# Substitutions in a nanobody paratope against a four-helix bundle protein

An aspartate stands out on the helical face considered here, because it sits at the edge of a patch built largely from aromatic and aliphatic side chains and offers a negative charge to whatever docks there. The target was a four-helix bundle protein from Bacteroidota, and the sequence shown may be one domain of a longer chain. The binder was a nanobody of 118 residues. Both chains are numbered sequentially from their first residue, so the binder's numbers do not follow an antibody scheme.

Target sequence: MAKLRDIKNEVNYLIYEVISDCNTFMSIHPDKKDKAVKLVEEAVKLRNNLIQKINHPTETSSKYFKDLRTDLINGADKIFEKLRKLIK

Starting binder sequence: QVKLEESGGGLVQAGGSLRLSCAASGSVSSILKTGWFRQAPGKEREFVADIGSTRGMRYYADSVKGRFTIYRDNYKNTVYLQMNSLKPEDTAVYYCNALLFDDFKDYWGQGTQVTVSS

Predicted starting complex, target first:
């Protein structure tokens, strides 16, 4: 369905922004590279989990996909906050 | 594809301020982040600041932190760099840069000269 393609694009767009921010951080603070790489791994896991749920939904309701968008935003914000705490 | 146009450069006394603008046109909805790099004569291009398109995370080089502020006006598709407490070592050509989601390529403006005199 066209709506499934739209939510996949939303997931990929936000996750790629997180990864890009991690890459910028690593270039500025190479001494903290290992910590930023772990955040990239968290972002990839979040992305893969959400894409799997979009491809194999347990419900067809609009609430199911609204909850996935909420999970995306909350998960990405947690990674952004961890990255913010690494910045001195 | 995007086109980036910088403005706001010029000559300023040390301790002064300038605001650079980077106006984006074209595939602006594909921009993941927009930022600024600078290049002084005989030096390599260096990162100054950038800002993300969705969550607005801001990053600064240590040399400008506390003096420069990056912010975005999504209605105008424009990113600004407010430069305060300018020093002669800030003298450079400042380039706007955008990273696009579609192809993960960096796009560059033509640059704007900032000259800080003592």
């Amino acid at each position: 369905m066209a709506k499934l393609r739209d939510i996949k694009n939303e997931v990929n767009y936000l996750i790629y922004e997180v990864i890009s921010d991690c890459n910028t951080f690593m270039s500025i603070h190479p001494d903290k590279k290992d910590k930023a790489v772990k955040l990239v791994e968290e972002a990839v896991k979040l992305r893969n989990n959400l894409i799997q749920k979009i491809n194999h939904p347990t419900e067809t309701s609009s609430k199911y996909f609204k909850d996935l968008r909420t999970d995306l935003i909350n998960g990405a914000d947690k990674i952004f906050e961890k990255l913010r705490k690494l910045i001195k | 594809q995007v086109k980036l146009e910088e403005s706001g450069g010029g000559l300023v006394q040390a301790g002064g301020s300038l605001r650079l603008s980077c106006a984006a046109s074209g595939s602006v909805s594909s921009i993941l982040k927009t930022g600024w790099f600078r290049q002084a004569p005989g030096k390599e291009r260096e990162f100054v600041a950038d800002i993300g398109s969705t969550r607005g995370m801001r990053y600064y080089a240590d040399s400008v932190k506390g003096r420069f502020t990056i912010y975005r006006d999504n209605y105008k598709n424009t990113v600004y760099l407010q430069m305060n407490s300018l020093k002669p070592e800030d003298t450079a050509v400042y380039y706007c840069n955008a990273l696009l989601f579609d192809d993960f390529k960096d796009y560059w403006g033509q640059g704007t000269q900032v000259t800080v005199s003592s």

The aspartate in question was the target's D77, which formed a salt bridge with binder R55 in CDR2. A second acid, the target's D21, lay near binder K33 (CDR1) and Y59 (CDR2). Around them, binder L32 (CDR1) and F101 (CDR3) lay against the target's tyrosines Y13 and Y16, while M57 (CDR2) covered F80 and R84. The structures were computed, not measured, and each change in binding was likewise inferred from how a structure prediction model rated the variant's interface. The starting binder served as the first reference, and each mutant was compared with the best design reached before it.

## 1. Y to L at position 59

Per the model, binding after Y to L at position 59 moved well upward relative to the reference. In the reference, Y59 of CDR2 hydrogen-bonded to the target's D21 and lay against D21, T24, L83 and I87. L59 gave up the hydrogen bond but still covered D21, T24 and I87, while neighbouring M57 took up contact with L83. The gain came despite the loss of K33's salt bridge with D21 and D50's hydrogen bond to T24. A plausible reading is that an aliphatic side chain suited this largely nonpolar pocket better than a phenol. The L59 mutant became the new reference.

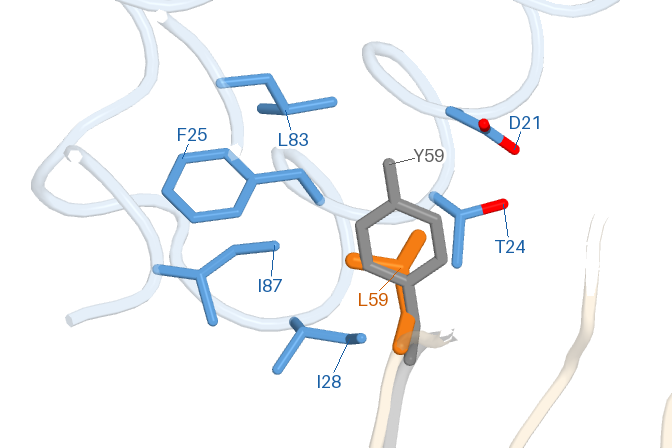
Close-up of Y to L at position 59, with the old side chain in gray, the new one in orange and target residues D21, T24, F25, I28, L83 and I87 in blue. Here and below, any dashes link polar atoms that lie close in one sampled model; the discussion ignores those that don't recur across predictions.

## 2. L to H at position 32

One would expect the L to H variant at position 32 to bind the target far more weakly than the reference. L32, in CDR1, lay against the target's Y13, Y16 and E17. H32 touched the same three residues and added a hydrogen bond to the backbone of E17, and K33 regained its salt bridge with D21, though it lost its bond to the backbone of S20. The contact list therefore looked no poorer, yet the prediction fell sharply. The polarity of histidine, set against two aromatic rings, may have been the cost. The reference kept L32.

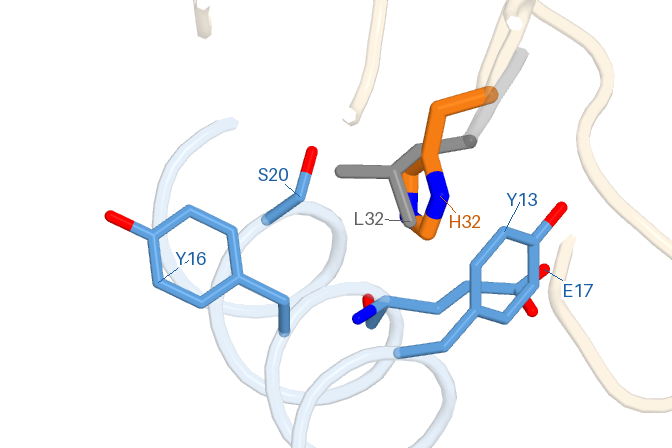
Close-up of L to H at position 32, with target residues Y13, Y16, E17 and S20.

## 3. R to K at position 58

Against the target, the R to K variant at position 58 was predicted to perform better than the reference. R58, in CDR2, had made no steady contact with the target, and K58 came only marginally close to I87. The visible changes lay at its neighbours: D50 recovered a hydrogen bond to T24, M57 reached D21, and L59 extended to F25. Since both side chains are positively charged, charge alone does not account for the result; a slight resettling of the loop is possible but unproven. The K58 mutant, still carrying L59, became the new reference.

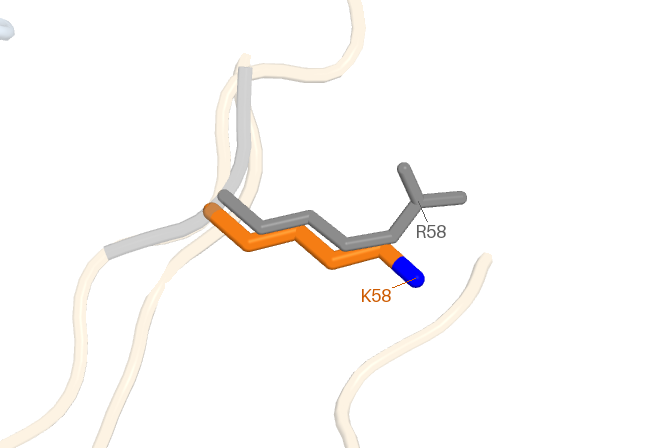
Close-up of R to K at position 58, where no target residue is close enough to be drawn.

## 4. L to V at position 99

Looking at L to V at position 99, the predicted binding verdict was neutral. L99, in CDR3, only grazed the target's S20, and V99 did the same. Elsewhere the contacts were exchanged rather than simply lost: K33 regained its salt bridge with D21 and the backbone of S29 bonded to Y13, while D50 lost its bond to T24 and R55 moved from F80 to I73. With so little contact at the position itself, a small trim of one aliphatic side chain would be expected to matter little. The reference was unchanged.

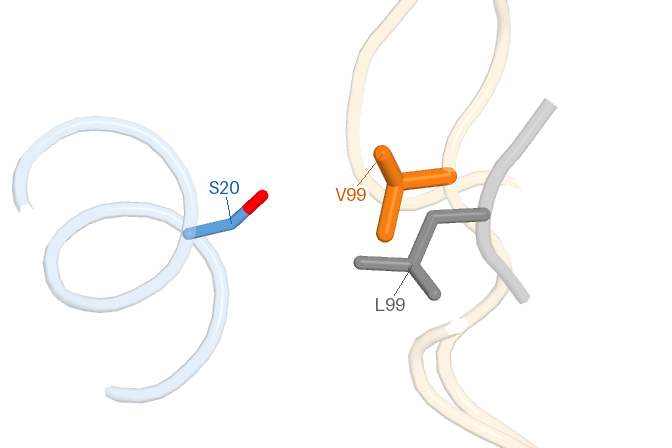
Close-up of L to V at position 99, with target residue S20.

## 5. L to Y at position 59

L to Y at position 59, predicted call: far worse than the reference. This substitution restored the original tyrosine, now beside K58. L59 had lain against D21, T24, F25, I28 and I87; Y59 recovered the hydrogen bond to D21 and contact with L83 but lost F25 and I28. The hydrogen bond evidently did not compensate in the model, which agrees with the earlier inference that this pocket favors an aliphatic side chain. The reference retained L59.

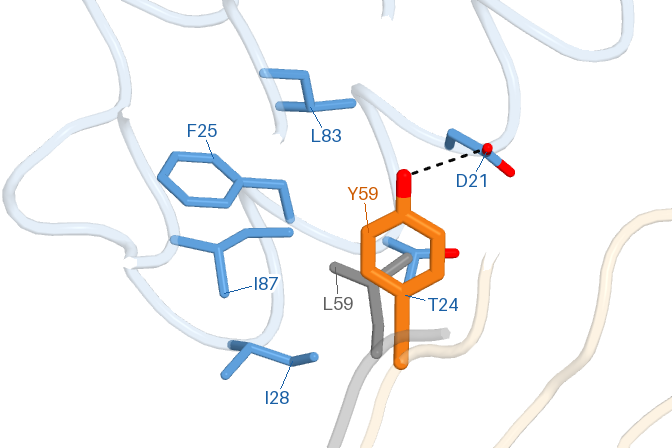
Close-up of L to Y at position 59, with target residues D21, T24, F25, I28, L83 and I87.

## 6. L to V at position 32

Per the model, binding after L to V at position 32 moved downward relative to the reference. V32 still met the same three target residues as L32, namely Y13, Y16 and E17. Around it, however, T54 lost its packing against Y13 and E17, and D50 lost its hydrogen bond to T24; L99 gained contact with Y16. Valine is smaller than leucine, and probably filled the space beside the tyrosines less completely. L32 stayed in the reference.

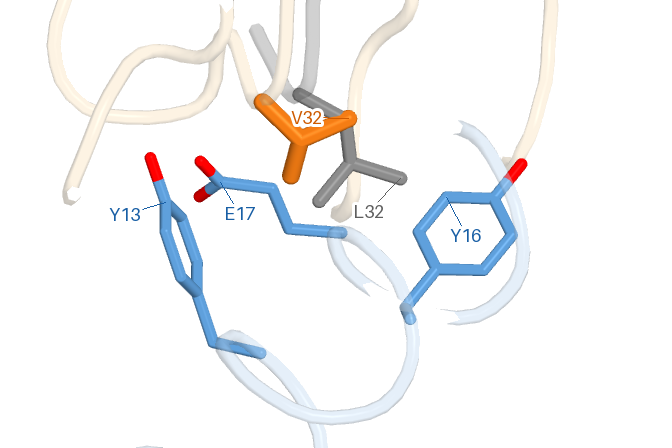
Close-up of L to V at position 32, with target residues Y13, Y16 and E17.

## 7. R to E at position 55

One would expect the R to E variant at position 55 to bind the target far more weakly than the reference. R55 had combined a salt bridge to the target's D77 with packing against L14 and F80, and its backbone bonded to E17. For E55 the model gave no binding pose that could be trusted, so its contacts cannot be read. Reversing the charge would place an acid where the reference had a base facing D77, and repulsion is the likely reason. The substitution was not carried forward.

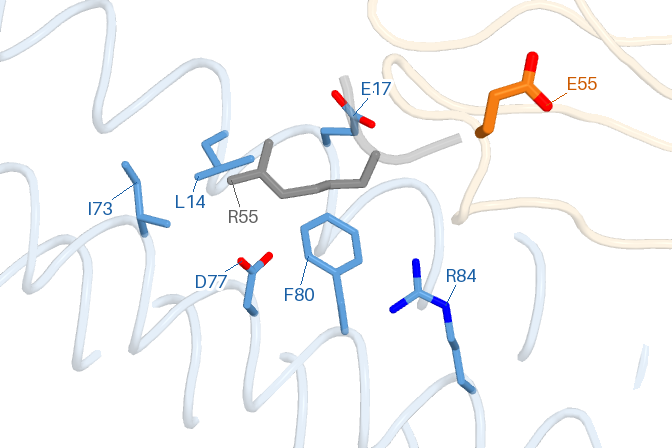
Close-up of R to E at position 55, with the variant laid onto the earlier design's pose and target residues L14, E17, I73, D77, F80 and R84.

## 8. L to F at position 99

Against the target, the L to F variant at position 99 was predicted to perform worse than the reference. F99, like L99, made only glancing contact with S20, and no other contact changed. The contacts thus leave the decline unexplained. Phenylalanine is bulkier than leucine, and this may have strained the surroundings, but nothing in the interface demonstrates it. The reference kept L99.

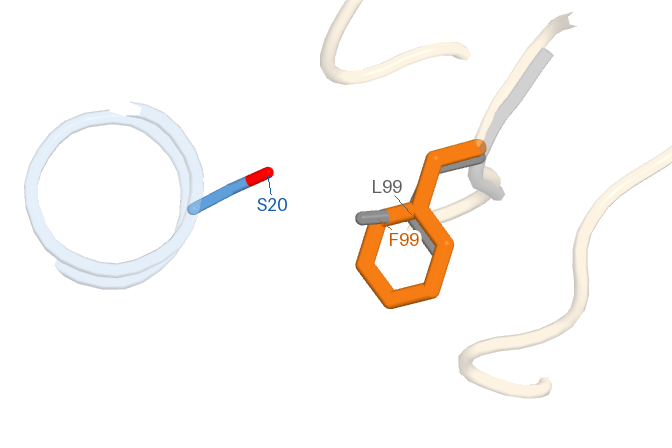
Close-up of L to F at position 99, with target residue S20.

## 9. R to K at position 55

Looking at R to K at position 55, the predicted binding verdict was unfavorable. K55 preserved the salt bridge with D77, the backbone hydrogen bond to E17 and the packing against F80, but not the contact with L14, which passed to T54. T54 in turn left Y13 and E17, and D50 lost its bond to T24. The positive charge alone was apparently not enough; arginine's larger side chain may have served both the acid and the nonpolar surface more fully. R55 remained in the reference.

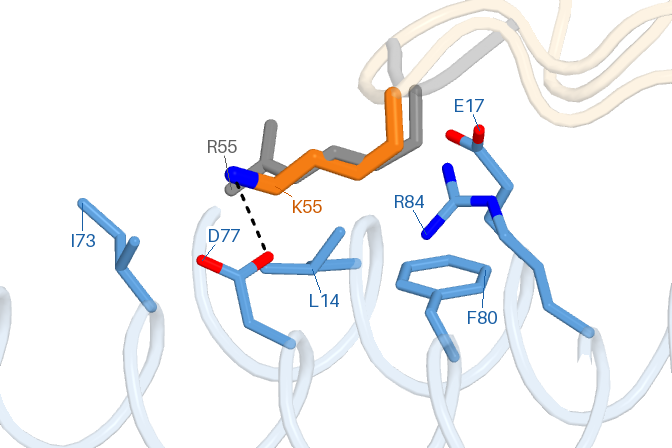
Close-up of R to K at position 55, with target residues L14, E17, I73, D77, F80 and R84.

## 10. R to H at position 55

R to H at position 55, predicted call: far worse than the reference. H55 exchanged the salt bridge with D77 for a hydrogen bond, while keeping its backbone bond to E17 and its contact with F80. As in the lysine mutant, L14 passed to T54 and the bond from D50 to T24 disappeared; M57 also left D21. Histidine is shorter than arginine and only weakly basic, so a poorer answer to the charge of D77 is a reasonable explanation. The reference was again unchanged.

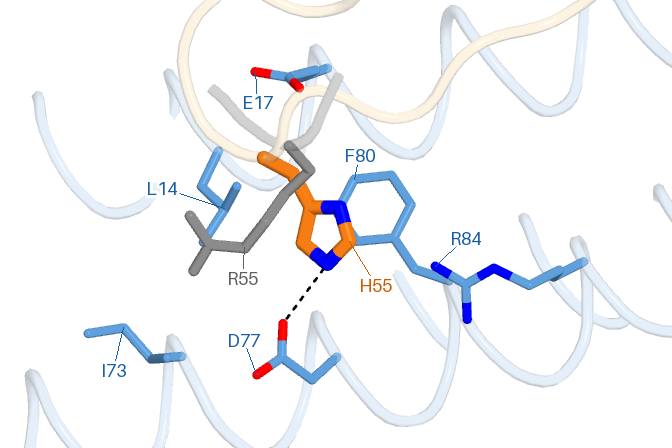
Close-up of R to H at position 55, with target residues L14, E17, I73, D77, F80 and R84.

## 11. K to T at position 33

Per the model, binding after K to T at position 33 moved far downward relative to the reference. K33, in CDR1, had hydrogen-bonded to the side chains of S20 and T24 and to the backbone of S20. The T33 mutant yielded no reliable pose, so no replacement contacts can be described. Threonine is short and uncharged, and probably could not replace lysine's reach into this polar spot near D21. K33 was retained.

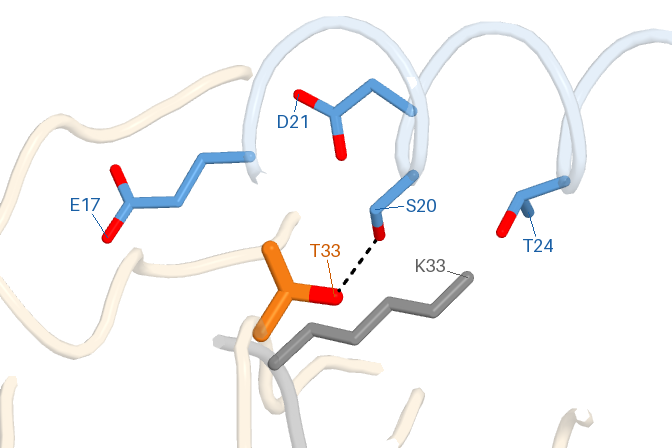
Close-up of K to T at position 33, with target residues E17, S20, D21 and T24.

## 12. M to I at position 57

One would expect the M to I variant at position 57 to bind the target more tightly than the reference. M57, in CDR2, had lain against D21, F80, L83, R84 and I87. I57 kept all of these but I87, and the backbone of R55 gained a hydrogen bond to R84. Isoleucine preserves the nonpolar character of methionine in a more rigid, branched side chain, which may have suited the surface between F80 and L83. The I57 mutant, with L59 and K58, became the new reference.

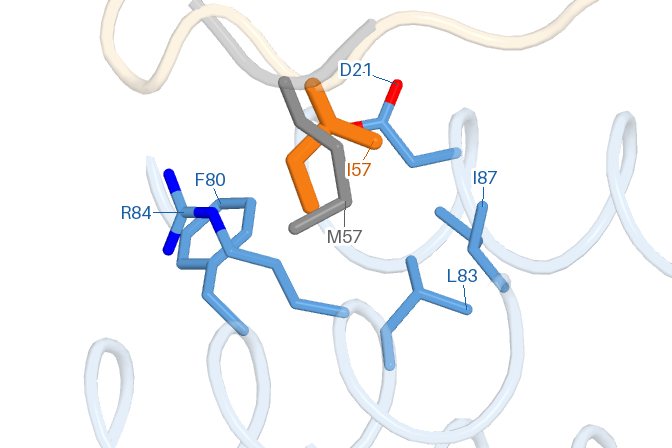
Close-up of M to I at position 57, with target residues D21, F80, L83, R84 and I87.

## 13. L to P at position 32

Against the target, the L to P variant at position 32 was predicted to perform far worse than the reference. P32 lost all steady contact with Y13, Y16 and E17. The backbone bond from I31 to Y13 vanished as well, as did T54's contact with Y13 and L59's with D21. K33 regained a salt bridge with D21, and F101 spread onto E17 and S20, without rescuing the prediction. Proline restricts the backbone, and may have drawn this part of CDR1 away from the tyrosines. L32 stayed.

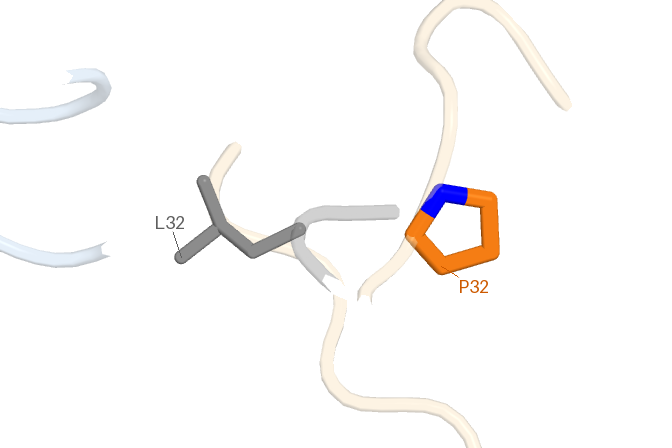
Close-up of L to P at position 32, with the old binder laid onto the new pose and no target residue close enough to be drawn.

## 14. K to R at position 33

Looking at K to R at position 33, the predicted binding verdict was neutral. R33 kept a hydrogen bond to S20 but lost the bonds to T24 and to the backbone of S20. Arginine carries the same positive charge as lysine, which may be why fewer listed contacts brought no predicted penalty. The reference kept K33.

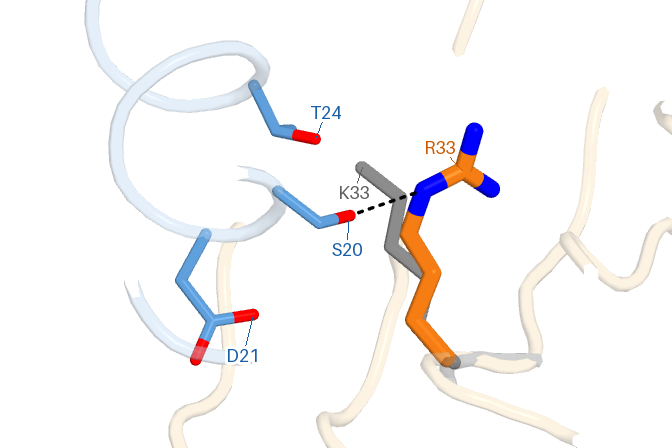
Close-up of K to R at position 33, with target residues S20, D21 and T24.

## 15. F to G at position 101

F to G at position 101, predicted call: no difference from the reference. F101, in CDR3, had covered N12, Y13 and Y16, whereas G101 merely brushed the two tyrosines. I31 lost its backbone bond to Y13 and T54 its contact there, while D102 gained a hydrogen bond to Y13. That new bond may have offset part of the loss, but the contacts do not fully explain why removing an aromatic ring cost nothing in the model. The reference retained F101.

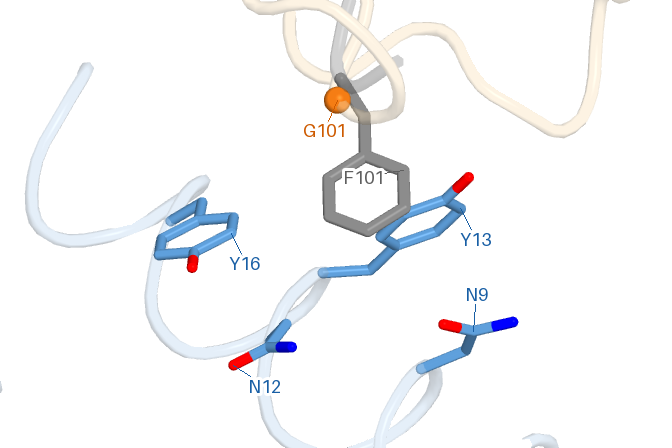
Close-up of F to G at position 101, with target residues N9, N12, Y13 and Y16.

## 16. D to S at position 50

Per the model, binding after D to S at position 50 moved neither up nor down relative to the reference. In this reference D50, in CDR2, made only slight contact with T24, and S50 did likewise. K33 lost its packing against S20 and F104 its contact with Y16. Serine removes a negative charge near D21, but no benefit was predicted. D50 was kept.

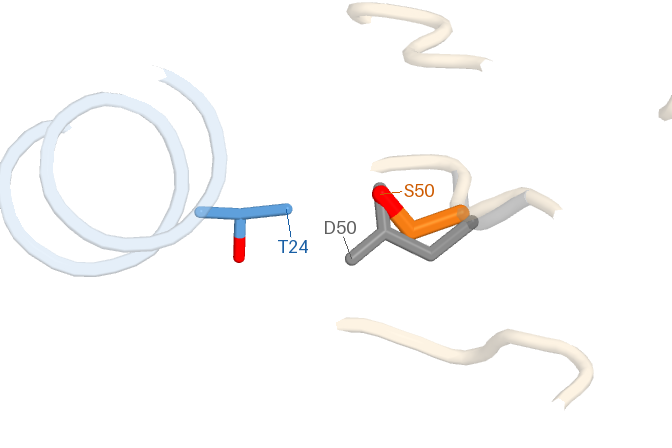
Close-up of D to S at position 50, with target residue T24.

## The final design and what the target favors

The best design was therefore the mutant from the twelfth comparison, carrying L59, K58 and I57. It was predicted to bind far better than the starting binder.

Final binder sequence: QVKLEESGGGLVQAGGSLRLSCAASGSVSSILKTGWFRQAPGKEREFVADIGSTRGIKLYADSVKGRFTIYRDNYKNTVYLQMNSLKPEDTAVYYCNALLFDDFKDYWGQGTQVTVSS

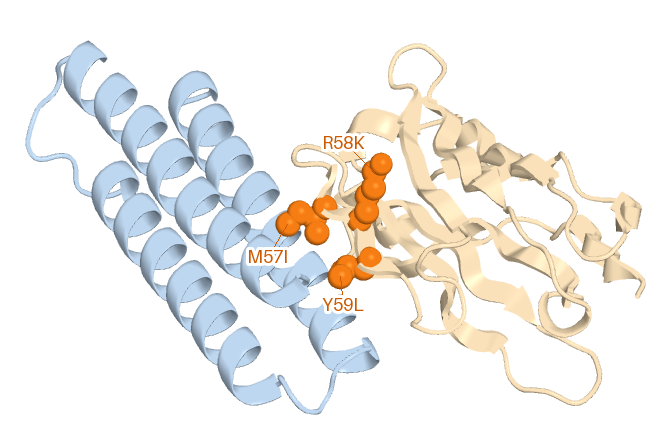
The whole final complex, with the target in pale blue, the binder in pale orange and the side chains that differ from the start as orange spheres.

The predictions favored a binder that joined nonpolar packing to well-placed positive charge. At position 59, beside T24, F25 and I87, they preferred leucine to tyrosine on two backgrounds, even though tyrosine bonded to D21. At position 57, over F80 and L83, isoleucine improved on methionine. At position 32, against Y13 and Y16, leucine surpassed valine, histidine and proline, so a full-sized aliphatic side chain appears to be needed there.

Position 55 called for arginine: lysine kept the salt bridge with D77 yet was predicted to be weaker, histidine fared much worse, and glutamate, with its reversed charge, should be avoided. Position 33, near S20, T24 and D21, accepted lysine or arginine but not threonine, which suggests that a long, basic side chain is wanted.

Other positions were more permissive or less clear. Serine at 50 and glycine at 101 were predicted to be neutral, so the contacts seen there should not be assumed to be essential. Position 99 tolerated valine but not phenylalanine, a caution against added bulk. Lysine at 58 was favored over arginine, though the contacts give no firm reason. More generally, an added hydrogen bond did not guarantee a better prediction, as both Y59 and H32 showed. Whether any of these designs binds in reality remains unknown.